The target is an M4 family metallopeptidase from Actinomycetes, possibly a single domain of it: MGNKLAYLITDGATFNGQTITGLGVHKTAELYWTTQTLLPSNATYASLKSALKQACTANVTNGVAGTTTADCTQVNNAITSVGI

The starting binder is a nanobody of 117 residues: QVQLQESGGGLVQAGGSLRLSCAASGSTSSILTMGWYRQAPGKQRELVAVIVDHVTNYADSVKGRFTISRDNAKNTVYLQMDSLRPEDTAVYYCNAYALGDDLTQYWGQGTQVTVSS

Modelled complex:
Amino acid sequence: MGNKLAYLITDGATFNGQTITGLGVHKTAELYWTTQTLLPSNATYASLKSALKQACTANVTNGVAGTTTADCTQVNNAITSVGI
Amino acid sequence: QVQLQESGGGLVQAGGSLRLSCAASGSTSSILTMGWYRQAPGKQRELVAVIVDHVTNYADSVKGRFTISRDNAKNTVYLQMDSLRPEDTAVYYCNAYALGDDLTQYWGQGTQVTVSS
């Protein structure tokens, strides 16, 4: 599940009815870096979902790796596809 | 149920190298991320490196000098630290998030790295 999610975000695929355009290695690396900084010490599946979404929005706002709102739609699609 | 054990810390001269290891044991089948944090005396703990699947990232202060890697067969993550500087002196902590029945965070006990000038 976790490795599948990172793969989908990086490379893209069609999985469980969702078609994901991958962000590529650079944008994904920055996404997970920001996510790690946002996760609480008692993380849950809900907080992981929230942290990924928040991290993507922050990277758009802060101009990190040229991340776009379209990229964040793909992150949301990948999250939906793995069912978290 | 996941235990993390760091090793490889020690005293090294500036410009030298160390390789830290973090062996995971117990219920390791669903480790999502592994990474390294460090904490220097009087400072907040900071994220140094993270690995998720095959994707890695680093703090700006260590990019080009530190490399995180993983041996899945051994459930072990390594931090190769080259061109060490006195400001790298800290306790280094291994960290993991695991996806079992829920997402759970685990920490190692820490290993001291001291870089002398």

The site is mostly helical. One target helix presents Thr28, Ala29, Glu30, Tyr32, Trp33 and Gln36, flanked by the helix starting near Gly2 and by the stretch from Leu39 to Leu48. In the starting design, the binder's CDR2 lies along the central helix, framework residues Tyr37 and Leu47 meet target Gln36, and CDR3 covers the stretch beyond it. Numbering is sequential along each chain and follows no antibody scheme.

Every binding verdict here comes from evaluating a predicted structure, so structures and outcomes alike are computed, not measured. Each design is built on the current lead and compared with it, and its substitutions carry forward only if it takes over.

Against the target, the Y97E form is predicted to perform far worse than the starting design. Binder Tyr97 packs against target Gln36, Leu39 and Ala43 and hydrogen-bonds to the backbone of Pro40. With glutamate, the complex has no reliable arrangement. A plausible reason is the cost of burying a carboxylate among uncharged neighbors.

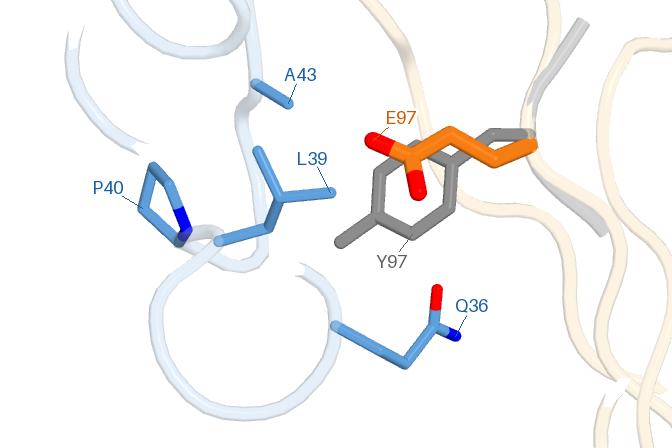
Y97E, overlaid on the earlier pose near target Gln36, Leu39, Pro40 and Ala43, with the old side chain gray, the new one orange and target residues blue. The close-ups each come from a single predicted structure, whose polar contacts are dashed; the text follows the consensus of the predictions, so the two can differ.

The D102N variant is predicted to bind the target better, and becomes the current lead. Binder Asp102, in CDR3, rests on target Thr44 and hydrogen-bonds to the backbone of Tyr45, whereas asparagine only grazes Ala43 and Thr44. The contacts do not explain the gain, though a neutral amide may be easier to strip of water.

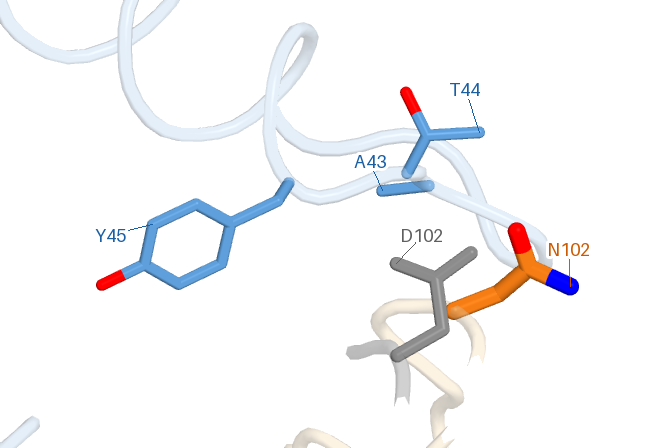
D102N beside target Ala43, Thr44 and Tyr45.

The short version for T56I+L103I: likely much worse binding. In the current lead, binder Thr56 merely brushes target Ala29, while Leu103 packs against Ala43, Thr44 and Leu48 and makes a backbone hydrogen bond with Ala43. The variant has no dependable docking position, and either substitution could be responsible.

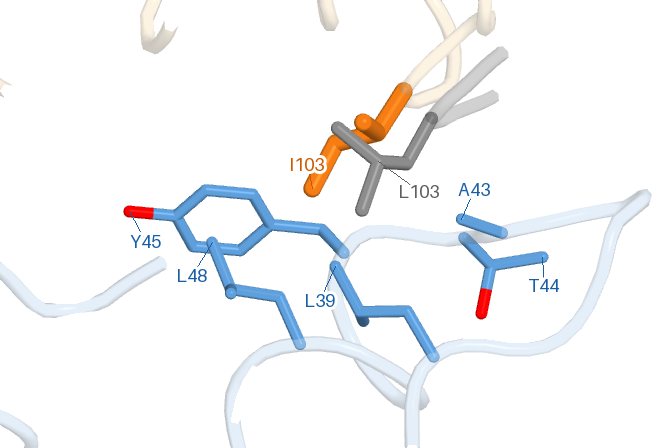
L103I among target Leu39, Ala43, Thr44, Tyr45 and Leu48.

The V55I+Y58R form is predicted to outperform the current lead, and replaces it. Binder Val55, in CDR2, sits against target Thr10, Thr28 and Ala29. Isoleucine, one carbon larger, keeps these and reaches Val25. Position 58 only skims target Trp33 with either side chain, and binder Leu103 leaves Leu48. Fuller nonpolar packing at 55 is an attractive explanation, but neither substitution is tested alone.

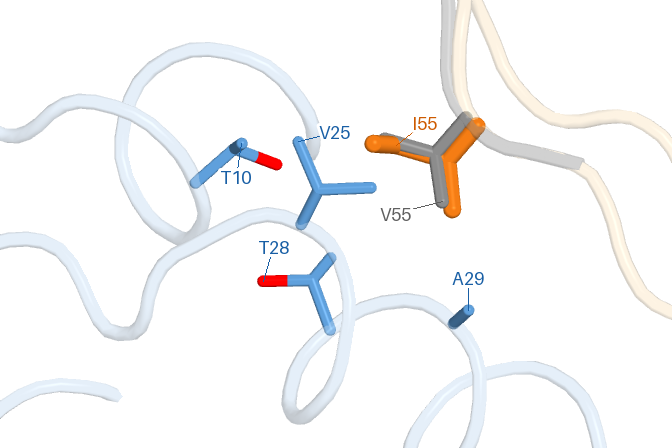
V55I with target Thr10, Val25, Thr28 and Ala29.

The L32F+Q105E variant is expected to bind worse. In CDR1, phenylalanine turns the slight contact of binder Leu32 with target Gly2 and Leu48 into real packing. In CDR3, Glu105 settles against target Ser41, which glutamine hardly reaches, and Leu103 regains its backbone bond to Ala43. More contact thus accompanies a poorer prediction. The added charge may be the cost, but the pair cannot settle that.

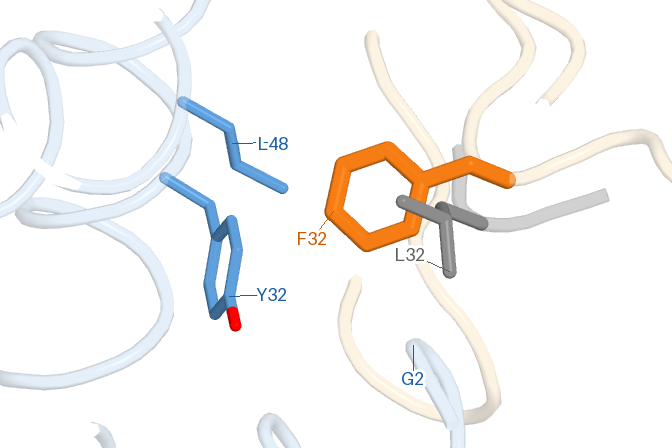
L32F near target Gly2, Tyr32 and Leu48.

For V50N+H54Y, the prediction is little or no change. Both positions lie in CDR2. Binder Asn50 keeps valine's packing on target Trp33 and Gln36 and adds a hydrogen bond to Gln36, while Tyr54, like histidine, makes only glancing contact around Thr10. However, Gln36 loses its hydrogen bonds to binder Tyr37 and Asn95 and its packing with Leu47. The new bond appears to be a trade.

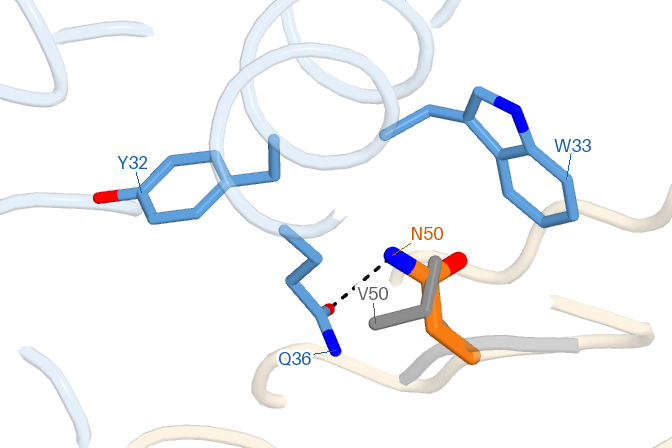
V50N facing target Tyr32, Trp33 and Gln36.

Against the target, the T33E+N95S form is predicted to fall far short of the current lead. Binder Asn95 hydrogen-bonds to target Gln36, but the shorter serine holds no lasting contact. In CDR1, Glu33 brings a charge to the fringe of target Tyr32, Gln36 and Leu39 without a firm interaction. Either could hurt, and backbone bonds gained by binder Leu103 and Gln105 do not compensate.

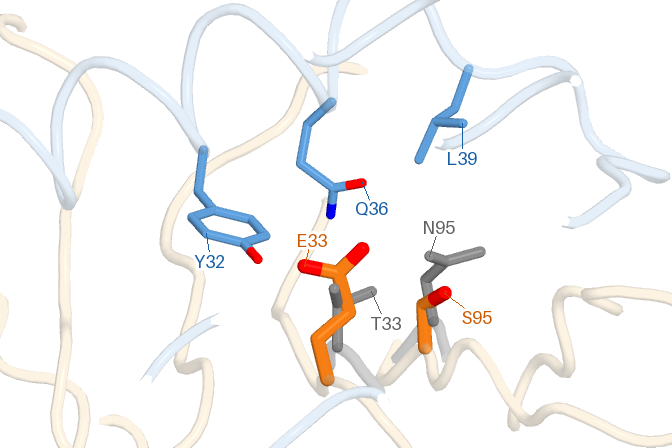
T33E+N95S around target Tyr32, Gln36 and Leu39.

The I55T+L103I variant binds worse in the prediction. Binder Thr55 keeps target Val25, Thr28 and Ala29 but loses Thr10, and puts a hydroxyl on a largely nonpolar patch. Ile103 exchanges target Leu39 for Ala43, Tyr45 and Leu48, with a backbone bond to Ala43. The blame cannot be divided, but isoleucine at 103 evidently can dock, which casts suspicion on T56I in the earlier pair.

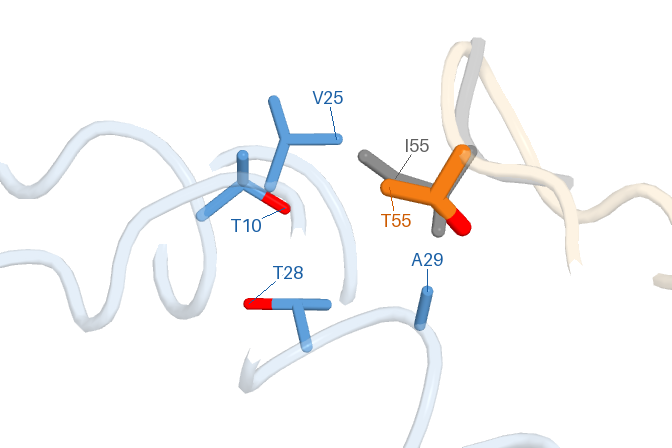
I55T with target Thr10, Val25, Thr28 and Ala29.

In short, L32V+V50T likely weakens binding. Binder Val32 withdraws from target Gly2 and Leu48 and only grazes Asn3. Thr50, shaped like valine but more polar, retains Trp33 and loses Gln36. Both substitutions thin the packing, which may outweigh the return of binder Leu103 to Leu48.

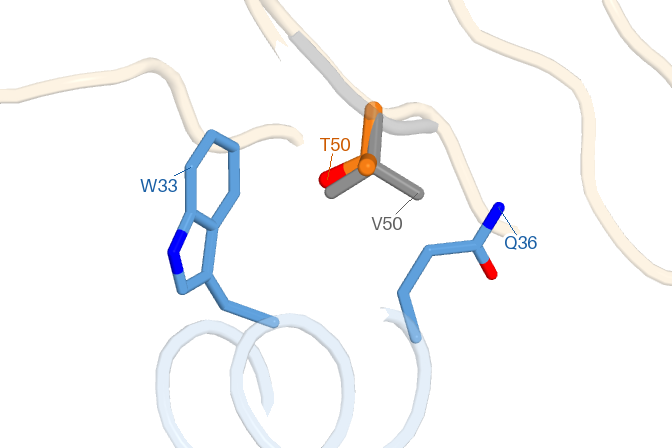
V50T beside target Trp33 and Gln36.

The T56D form is predicted to perform far worse than the current lead. Binder Thr56 has only marginal contact with target Ala29, yet this substitution alone leaves no trustworthy pose. Direct contacts do not account for that. Since T56I also belongs to a design that fails to dock, threonine may help shape CDR2.

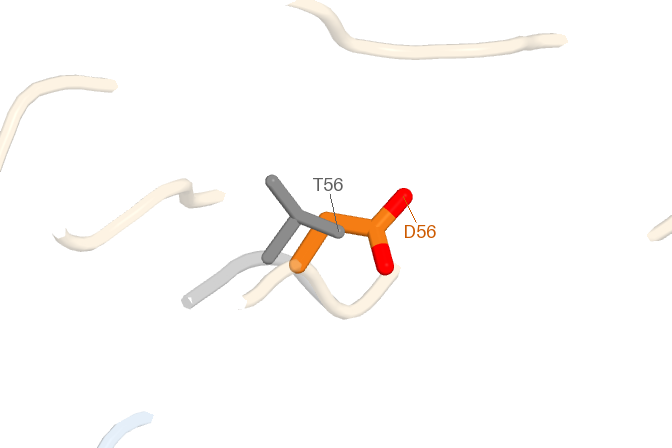
T56D, with no target residue close enough to be drawn.

The I55K variant is expected to bind far worse. Binder Ile55 fills the patch formed by target Thr10, Val25, Thr28 and Ala29, and with lysine no settled complex emerges. Methyl-rich surroundings offer little to a charged amine. Together with the valine and threonine designs, this suggests a preference for a branched hydrocarbon.

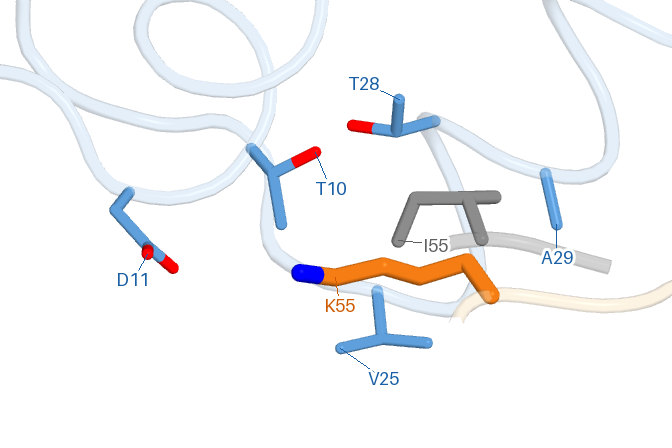
I55K near target Thr10, Asp11, Val25, Thr28 and Ala29.

The short version for L99I+D101S: likely no change in binding. In CDR3, binder Leu99 brushes target Met1, whereas isoleucine packs against Tyr45. Ser101 grazes that same tyrosine, where aspartate has no stable contact, and binder Leu103 recovers Ala43 and Leu48. This part of the loop seems able to rearrange with little consequence.

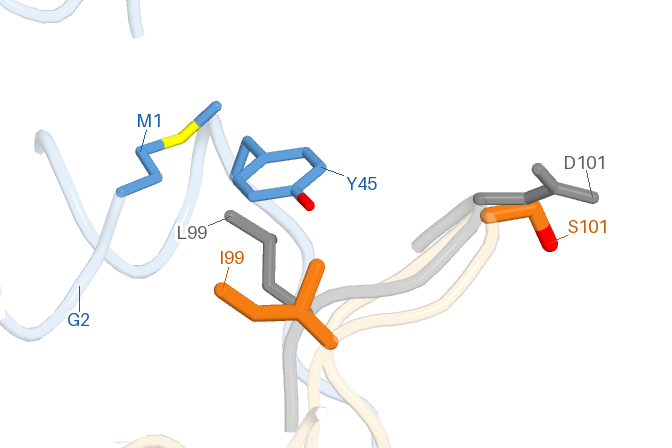
L99I+D101S near target Met1, Gly2 and Tyr45.

Against the target, the Y97S+L103W form is predicted to do better, and it becomes the current lead. Binder Ser97 gives up all of tyrosine's contacts. Meanwhile Trp103 spreads over target Thr35, Leu39, Ser47, Leu48 and Ala51, where leucine packs only on Leu39. Binder Thr33 and Tyr37 gain contacts with Gln36, and Gln105 with Leu39, although Ile55 loses Val25. The broad indole suits this mostly nonpolar surface, and the small serine may make room for it.

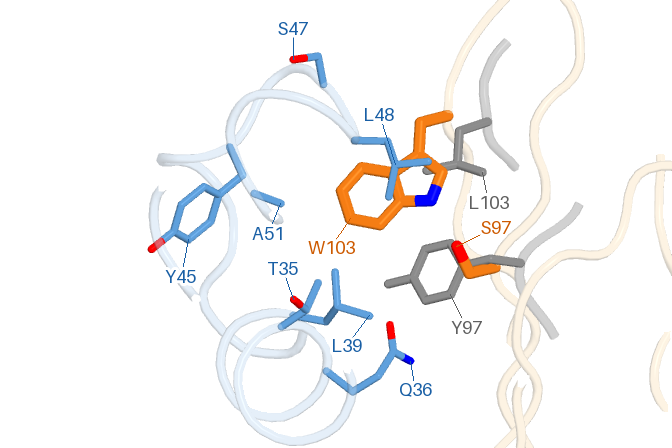
Y97S+L103W with target Thr35, Gln36, Leu39, Ser47, Leu48 and Ala51.

The S97Y variant is predicted to bind far worse. Restored binder Tyr97 again packs against target Gln36, Leu39 and Ala43, but the pose shifts. Trp103 loses Ser47 and picks up Ala43 and Thr44, and the new Gln36 contacts of binder Thr33 and Tyr37 disappear. This reversion isolates position 97: alongside Trp103, serine is strongly preferred to tyrosine, probably because the large rings compete for space near Leu39.

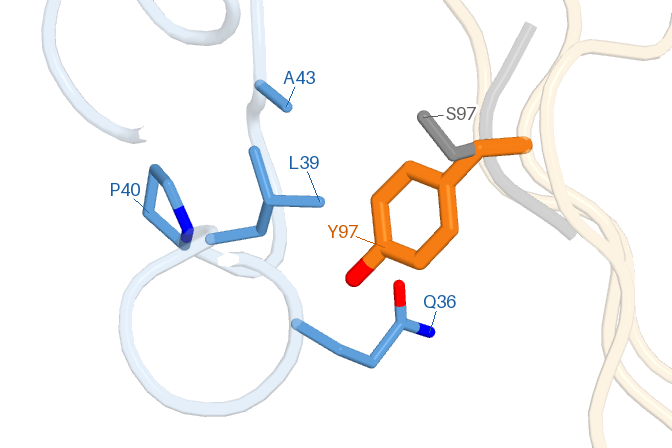
S97Y facing target Gln36, Leu39, Pro40 and Ala43.

For L32Y+V50I, the forecast is better binding, and this design takes over as the current lead. Binder Tyr32 keeps leucine's contact with target Gly2, adds Leu48, and both packs against and hydrogen-bonds to the target's own Tyr32. Ile50 extends from target Trp33 to Tyr32 and Gln36. Binder His54, Ile55 and Leu99 also gain packing, while Thr33 and Tyr37 give up their recently gained Gln36 contacts. The hydroxyl supplies a bond that phenylalanine cannot, but the credit belongs to the pair.

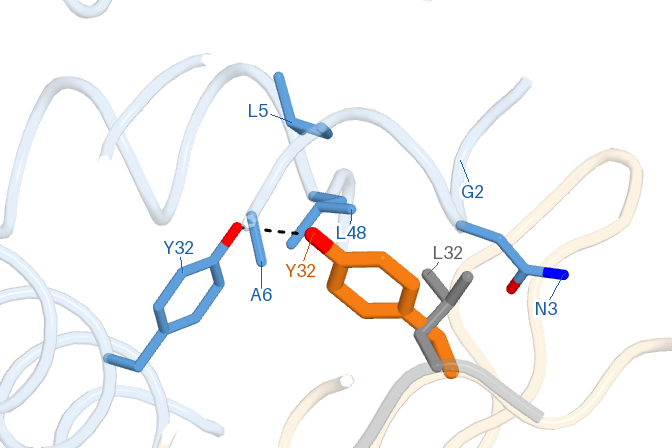
L32Y near target Gly2, Asn3, Leu5, Ala6, Tyr32 and Leu48.

The V52A+S97N form is predicted to perform far worse than the current lead. Binder Ala52, in CDR2, still meets target Tyr32, though with a smaller side chain, and Asn97 gains a hydrogen bond to Gln36. Binder Thr33 moves against target Tyr32, but the bond between the two tyrosines is lost. Looser packing at 52 or crowding at 97 could each contribute.

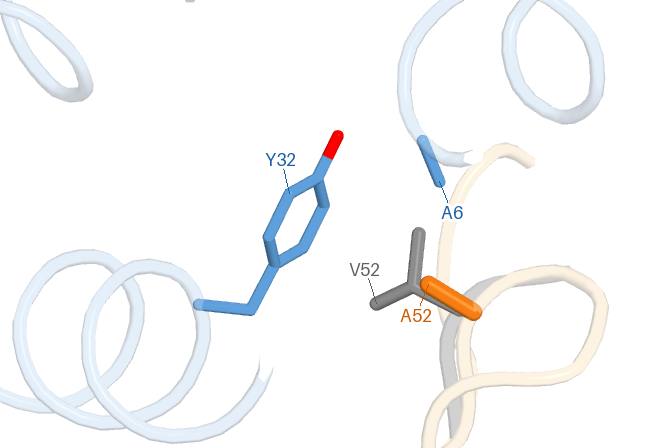
V52A beside target Ala6 and Tyr32.

The V52I+T56R variant is expected to bind far worse. Binder Val52 rests on target Tyr32 and Thr56 brushes Ala29, but the variant finds no convincing placement. Because replacing Thr56 has already proved sufficient to upset docking, this says little about isoleucine at 52.

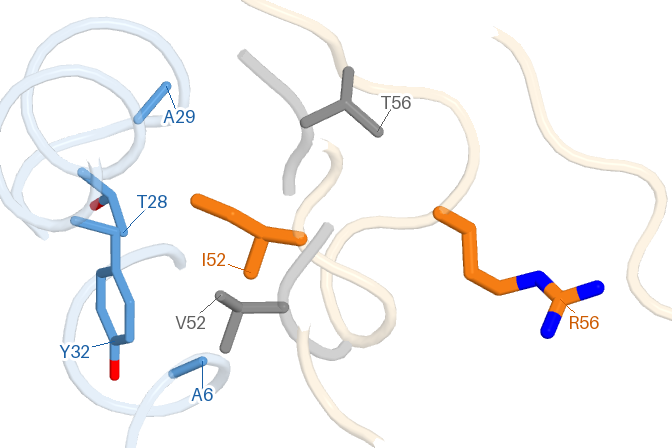
V52I+T56R near target Ala6, Thr28, Ala29 and Tyr32.

In brief, I50V+S97D likely makes binding much worse. Binder Ile50 covers target Tyr32, Trp33 and Gln36, and Ser97 lightly touches Gln36 and Leu39. The variant's position cannot be reliably predicted. Valine at 50 serves in earlier leads, so aspartate is the likelier cause, echoing glutamate at the same position.

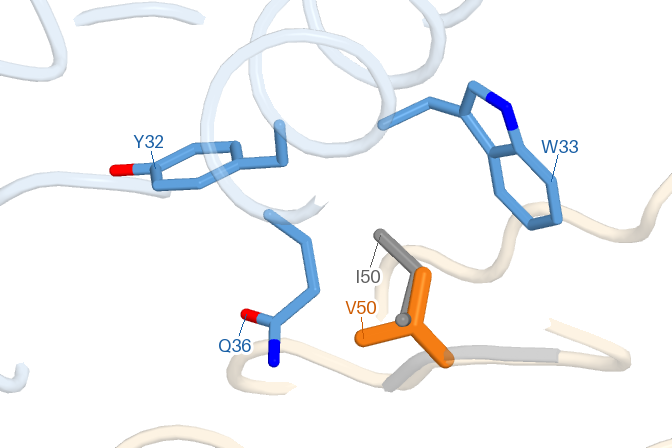
I50V, overlaid on the earlier pose with target Tyr32, Trp33 and Gln36.

The best design overall carries L32Y+V50I+V55I+Y58R+Y97S+D102N+L103W. It is predicted to bind far better than the start, with a confidently modelled interface.

Its sequence is: QVQLQESGGGLVQAGGSLRLSCAASGSTSSIYTMGWYRQAPGKQRELVAIIVDHITNRADSVKGRFTISRDNAKNTVYLQMDSLRPEDTAVYYCNASALGDNWTQYWGQGTQVTVSS

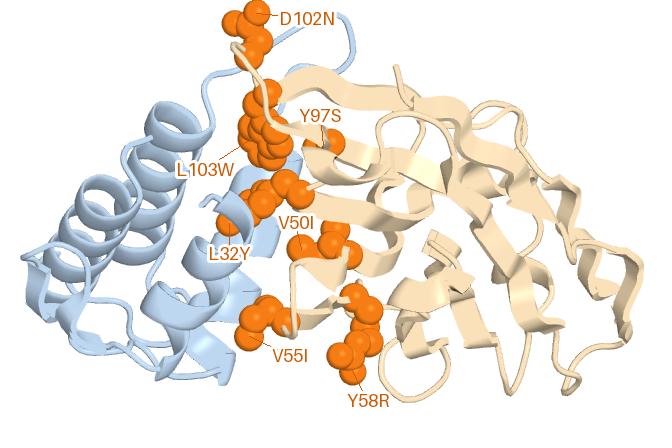
The whole final complex, with the target pale blue, the binder pale orange and the side chains that differ from the start as orange spheres.

For this target, the predictions favor nonpolar coverage of the central helix, secured by hydrogen bonds. Binder position 55 suits isoleucine against target Thr10, Val25, Thr28 and Ala29. Ile50 and Val52 cover target Tyr32, while Ile50, Leu47 and Ala59 pack on Trp33. Binder Tyr37 and Asn95 bond to target Gln36, and Asn57 to Glu30 and the backbone of Ala29, although Tyr37 and Asn57 are never varied.

On the flanks, the predictions favor aromatic side chains: tyrosine at binder position 32, bonded to target Tyr32, and tryptophan at 103, over Thr35, Leu39, Leu48 and Ala51. That tryptophan does best with a small, neutral residue at 97, and position 102 prefers asparagine to aspartate. Several of these preferences rest on paired substitutions, so they are safest kept together.

The predictions argue against lysine at 55, acidic residues at 97, tyrosine at 97 alongside Trp103, and replacing Thr56, however peripheral it looks. They also discourage trimming the side chains at 52 and 95, though that evidence comes only from pairs.